Target, a cupin domain protein from Hungatella: MIGMMLGQIERGQSSPTINTLWKIATGLKIPLSLLLEEQSSEYTIAAAEEQNVILEDNGRMKAYPIFAYDPIRSVESFYITFEPDCKHTSDKHNDGVEEQVFVLHGSLQLVLNGKTIIVTENQAIRFHADIPHEYNNPFADSCTVYDMIFYSKNEK

Starting minibinder: MSLKEAFRQFRARLYREVRKILKSEGDAELATDVHNAIYVASVKQILRDLGFDDPENLELNSYQKREVLSYGYYHIRKAKRFLERNQ

Folding the sequences together gives this model.
């Protein structure tokens, strides 16, 4: 029974109850966490979920995680909205971190090392995020971006 | 936000999701045990993967706040998918 249930779990063909999985882990003297290991997939679909929003600037900046930090890929990504008058100063990242920001709607004002850069709809900017920078929306329309943060494996 | 406060929020959200999913099992002790096991494993992985070896009271800068909260939400989603598959 236990061997067959584990095989079914591995193939994704069975949905045993958590009580059953607890008994399996206890009987085999293995941590339940080994049964929680995520199976590989050819693709993953993600969405901006309101319950996961990260707020800055009194809610004028809303960052929605899309693909969380992944130590294998060393990347994470966010869907971010900036309401008019949003100002957000970011401390510098660790050495070697780069960001790529694609503007999906509106315009973004990036202040990078004191230099003001305007990135408009359908443009992207790649920059060294290990220097101080600001994300601002001084414009009348909201701004929406997809932000990818690339970590250096040697620095993490 | 401190690292301690970020983990307090993570723990509270994880507990709510585990209890919601395991409500049909009718065993509060099981839900607590499952939650604690997932919490400990997740926190160890978050600390290791994000490179935190500082005290819990470390004040997170804006990037660290997004990293910790985002990775915490990933671990909650992972736990939810596992638990929902195995109801």

Every structure and outcome here reflects a computer prediction of the interface rather than a laboratory measurement.

## R85S

Does the binder edit R85S compromise recognition of the target?

Result: Yes, predicted recognition is compromised. R85, in the binder's third helix, hydrogen-bonds through its backbone to target S15. Serine could do the same, so that contact does not explain why the variant has no reliable placement. The starting design remains the current lead.

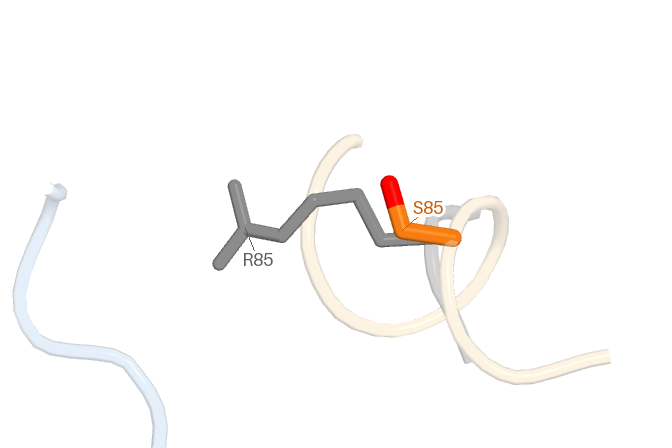
R85S, with no target residue near enough to draw; close-ups show the old side chain gray, the new one orange and target residues blue. These views use one predicted model apiece and draw its polar contacts as dashes; only those that persist from model to model count as bonds in the text.

## L30F

If we introduce L30F, should we expect the binder to improve?

Result: No, expect a steep decline. L30, in the second helix, rests against target N19 and W22. With phenylalanine, no dependable pose emerges, perhaps because the rigid ring is too bulky here. Leucine stays.

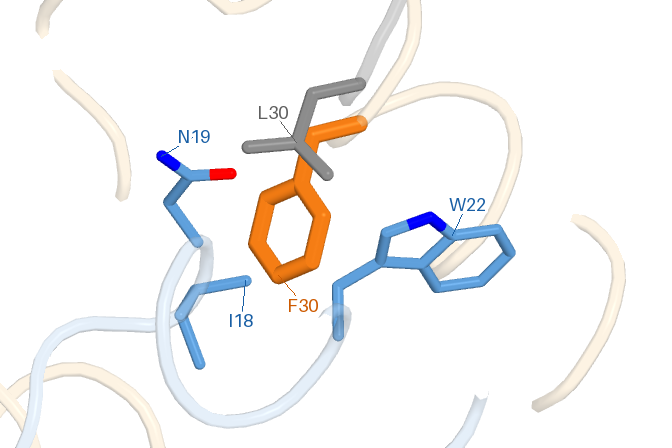
L30F laid onto the earlier pose, beside target I18, N19 and W22.

## H35F and E67M

Which direction does binding move with H35F and E67M?

Result: Sharply upward, in the prediction. Second-helix position 35 makes no lasting target contact with either residue. In the third helix, E67 hydrogen-bonds to target Y151 and pairs with K156, but sits near the target's negatively charged E76. Methionine gives up those polar bonds and packs against target Y69, E76 and Y151. Replacing repulsion with packing plausibly helps, although H35F may also contribute. This variant becomes the current lead.

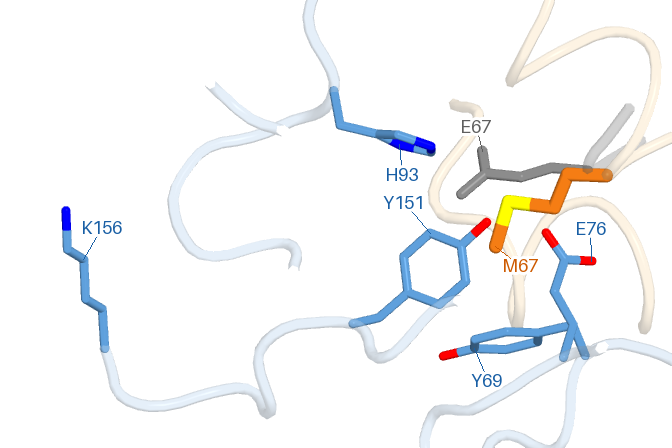
E67M among target Y69, E76, Y151 and K156.

## A41V and D49Q

Do A41V and D49Q compromise recognition?

Result: No, predicted recognition is essentially unaffected. Both lie in the second helix. A41 grazes target S33, while valine finds no consistent partner. D49 lies against target P71, while glutamine only brushes Y69 and K156. The binder shifts, trading some contacts for others, and neither edit is kept.

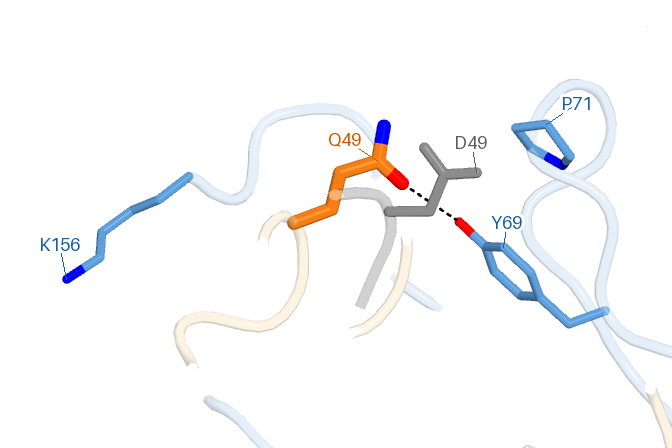
D49Q near target Y69, P71 and K156.

## Y63H

Should we expect Y63H to improve the binder?

Result: Yes, improvement is expected. Third-helix Y63 sits against target residues 90–93 and hydrogen-bonds to target E99 and H133. Histidine loses the E99 bond, keeps the one to H133, and adds bonds to target H93 and the D91 backbone. Binder R66 also gains a salt bridge to target E56 and a hydrogen bond to H88. The smaller ring, able to donate and accept hydrogen bonds, may suit this polar pocket. Y63H joins the current lead.

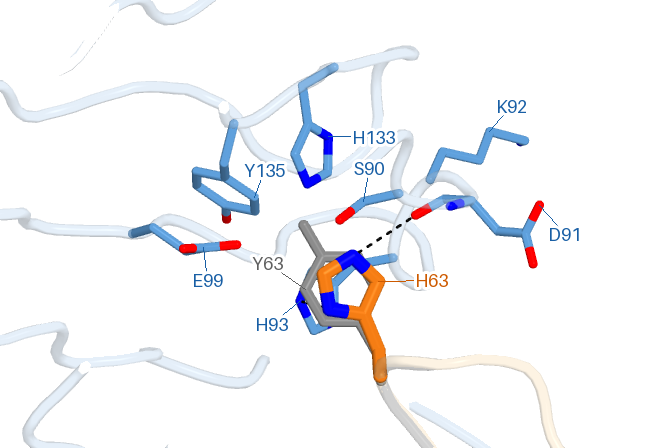
Y63H among target S90, D91, H93, E99 and H133.

## V34I and S70G

Which way does binding move with V34I and S70G?

Result: Far downward, as modelled. In the second helix, isoleucine keeps V34's contact with target W22 and also reaches I18. In the third, S70 nestles against target P65 and F78, whereas glycine only skims I54, P65 and A68. That lost packing is a possible cause, but the edits come together. Both are dropped.

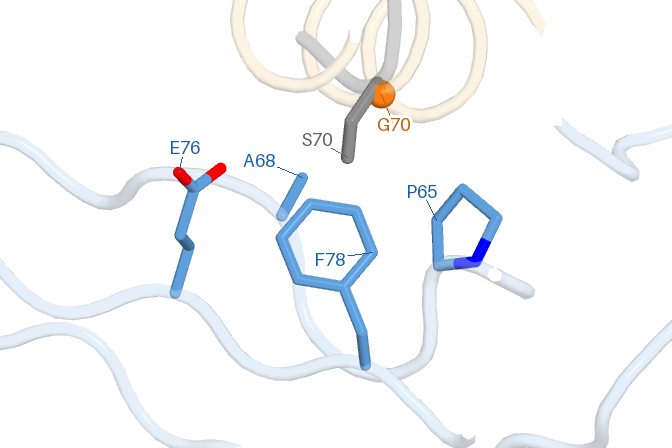
S70G near target P65, A68, E76 and F78.

## V34I and P55L

Do V34I and P55L compromise recognition?

Result: No, computed recognition holds steady. I34 again touches target I18 and W22, while loop position 55 has no stable target partner before or after. Isoleucine seems tolerated, which casts suspicion on S70G in the previous variant. The current lead stands.

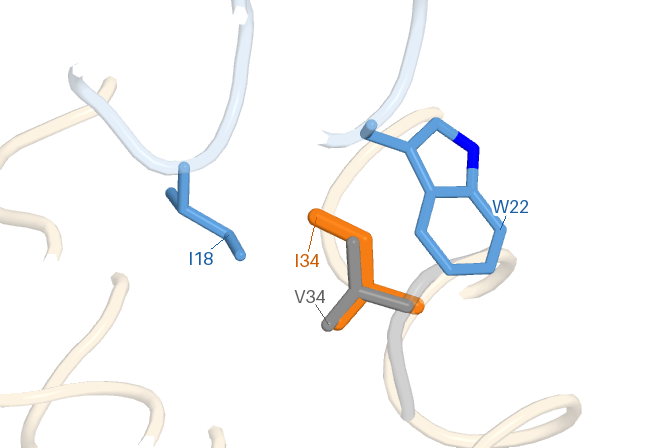
V34I beside target I18 and W22.

## H63Y and Y73F

With H63Y and Y73F, should we expect improvement?

Result: No, expect no meaningful change. The restored tyrosine loses histidine's hydrogen bonds and packs only against target H93. Third-helix F73 retains Y73's contacts with target N52 and I54 and adds P65. A gain there could offset a loss at 63, though this pairing cannot show it. Neither edit is adopted.

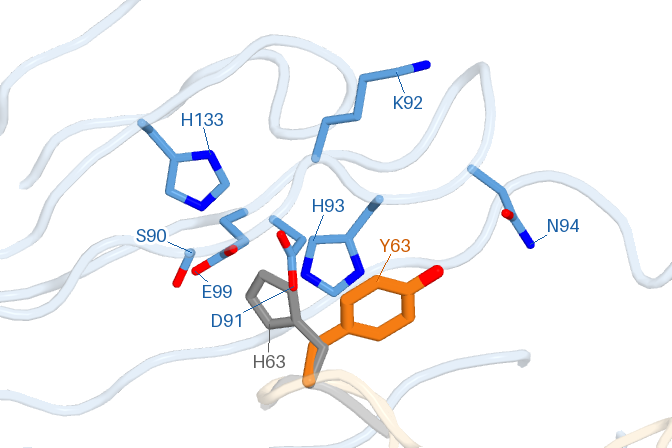
H63Y near target D91, H93, E99 and H133.

## S70G

Where does binding go with S70G alone?

Result: Steeply downward, by prediction. With serine no longer against target P65 and F78, the binder has no convincing placement. Glycine leaves a gap and tends to loosen helices, and either effect could be responsible. Serine stays.

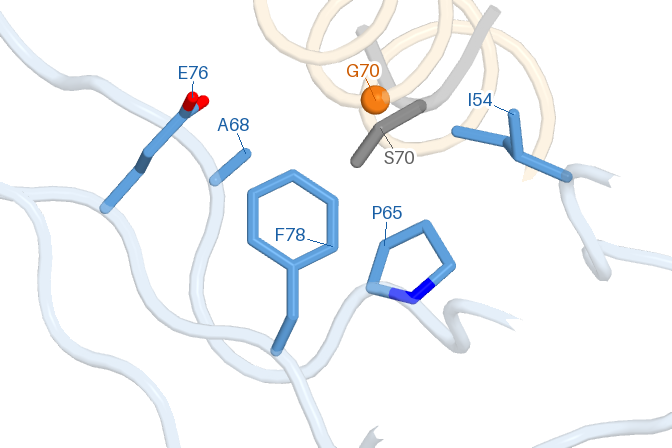
S70G with target I54, P65, A68 and F78.

## Y73K

Does Y73K compromise recognition?

Result: Yes, predicted recognition is severely compromised. Y73 lies against target N52 and I54, and the lysine variant yields no trustworthy pose. Since phenylalanine preserves those contacts, the ring probably matters more than the hydroxyl. The edit is discarded.

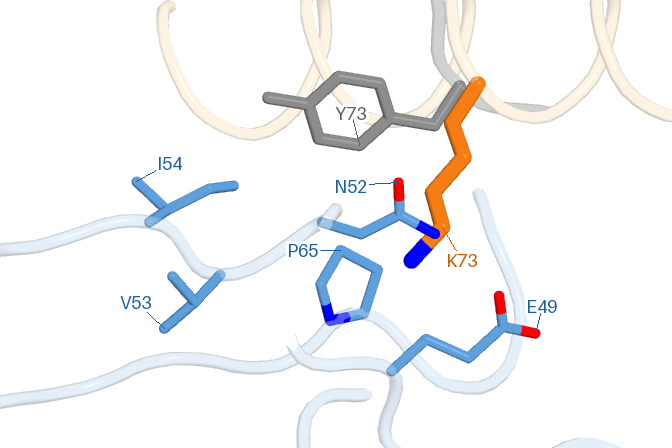
Y73K laid onto the earlier pose, near target N52, I54 and P65.

## H63Y and S70A

Would H63Y with S70A be expected to improve the binder?

Result: No, expect a large decline. The edits alter H63's polar pocket and S70's seat on target P65 and F78, leaving the pose uncertain. Tyrosine works at 63 in other variants, so the loss of serine's hydroxyl is suspect, though not tested alone. Neither edit is retained.

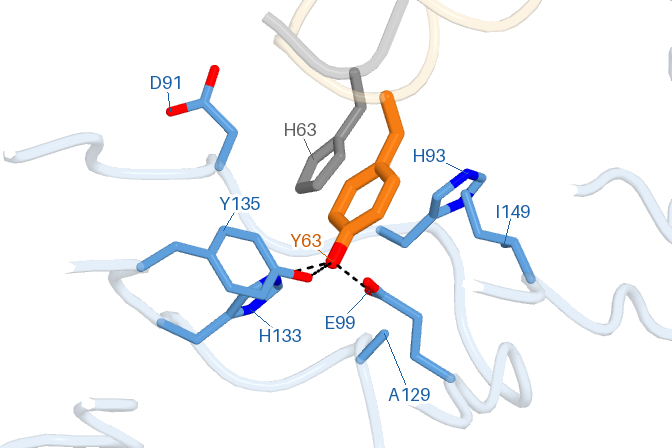
H63Y with target D91, H93, E99 and H133.

## R13Y and Q87S

Which direction does binding take with R13Y and Q87S?

Result: Downward, in the model. First-helix R13 hydrogen-bonds to target N52 and the Q51 backbone, whereas tyrosine merely grazes N52. Terminal Q87 brushes target P16 and T17, contacts that serine lacks. The binder shifts, and binder D49, L50 and Y71 lose their packing on the target's Y69–P71 loop. Losing arginine's bonds may contribute. Both edits are dropped.

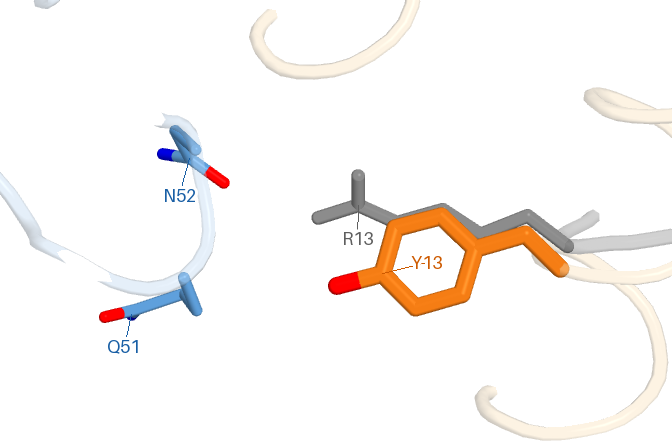
R13Y beside target Q51 and N52.

## D49E and Y71F

Do D49E and Y71F compromise recognition?

Result: Yes, modelled recognition suffers badly. Glutamate keeps position 49 against target P71. Third-helix Y71 packs against target Y69, but phenylalanine makes only glancing contact with it and A68. That looser fit might matter, though either edit could be responsible. The current lead is unchanged.

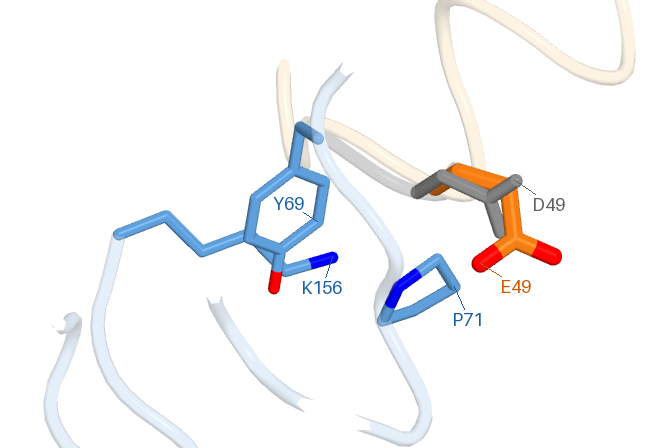
D49E near target Y69, P71 and K156.

## D49S

If we introduce D49S, should we expect improvement?

Result: No, expect a major decline. Serine only skims target Y69 and P71, and binder V34, M67 and Y73 each lose a contact. Glutamine also makes little contact here, yet is tolerated alongside A41V, so lost packing or charge alone is an incomplete explanation. Aspartate stays.

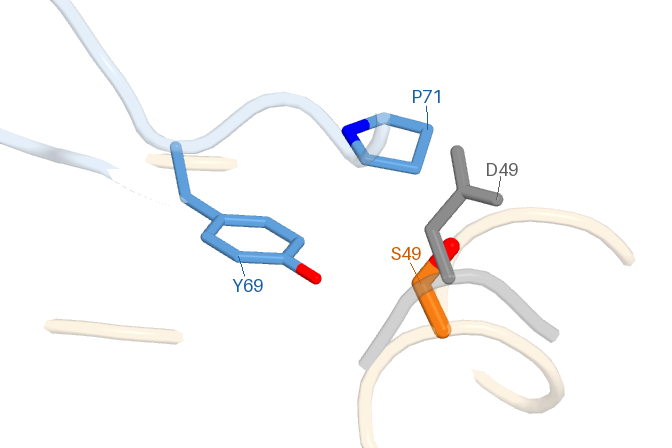
D49S beside target Y69 and P71.

## E25F

Which way does E25F move binding?

Result: Nowhere; predicted binding stays about flat. Loop residue E25 has no regular target partner, while phenylalanine reaches target I18. Binder L22, F82 and L83 already touch that residue, so more packing may add little. The edit is not kept.

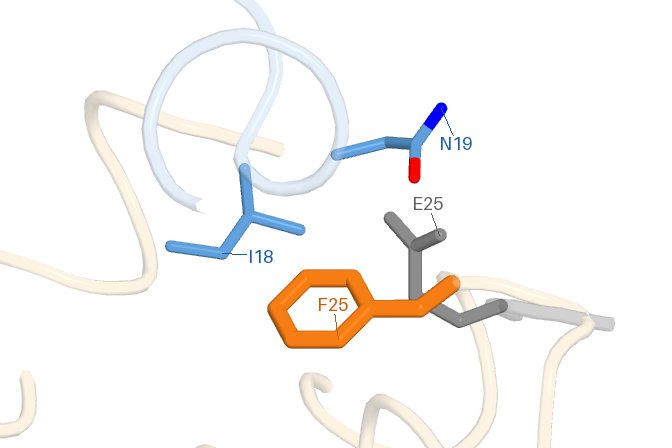
E25F near target I18 and N19.

## L22A

Does L22A compromise recognition?

Result: No, predicted recognition is much the same. Alanine loses first-helix L22's contact with target I18. The binder shifts, bringing its L30 onto I18 and its F35 onto target L36, which may compensate for contacts lost here and elsewhere. The current lead stands.

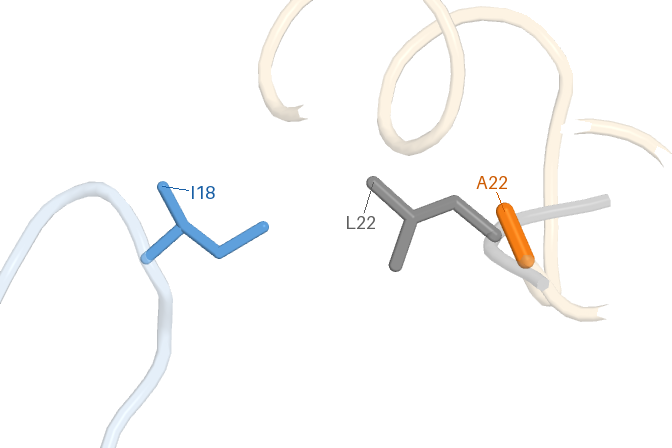
L22A beside target I18.

## H63R and Y71L

Should we expect H63R with Y71L to improve the binder?

Result: No, expect a sharp decline. No credible pose is found. Arginine may be too long for histidine's pocket, and leucine may poorly replace Y71's ring against target Y69, but their effects cannot be separated. Both are discarded.

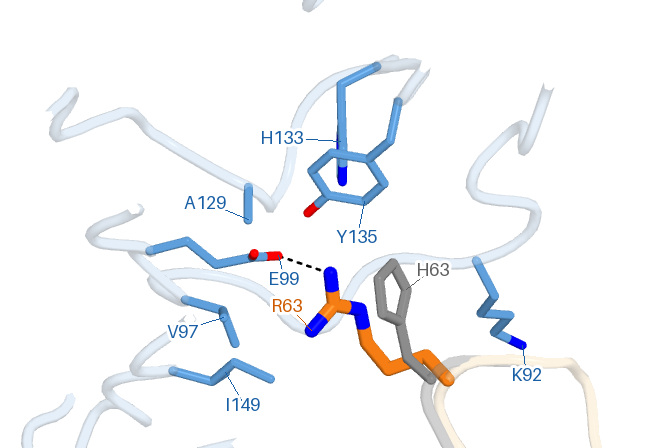
H63R with target K92, E99, H133 and Y135.

## What the predictions favor

The best design carries H35F, Y63H and E67M, and is predicted to bind far better than the start, with a confidently modelled interface.

Final sequence: MSLKEAFRQFRARLYREVRKILKSEGDAELATDVFNAIYVASVKQILRDLGFDDPENLELNSHQKRMVLSYGYYHIRKAKRFLERNQ

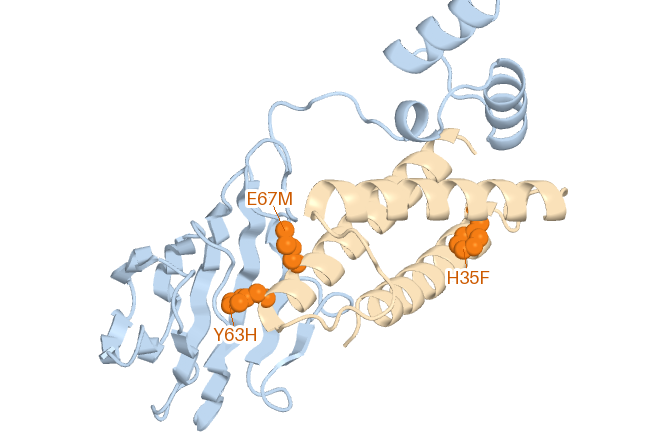
The final complex, with the target pale blue, the binder pale orange and changed side chains as orange spheres.

The binder's third helix carries much of the interface. The predictions favor histidine at 63 for the pocket around target H93 and H133, serine at 70 against target P65 and F78, and an aromatic ring at 73 over target N52 and I54. They also favor neutral methionine at 67 beside target E76 and tyrosine at 71 against target Y69, although these positions are tested only in paired edits.

Elsewhere, they support keeping leucine at 30 against target W22, aspartate at 49 by target P71, arginine at 85 and, less certainly, arginine at 13. Untested F82 supplies broad hydrophobic contact with the target's helices.

The clearest things to avoid are phenylalanine at 30, serine at 49 or 85, glycine at 70 and lysine at 73. Extra hydrophobic bulk around target I18 brings no evident predicted gain.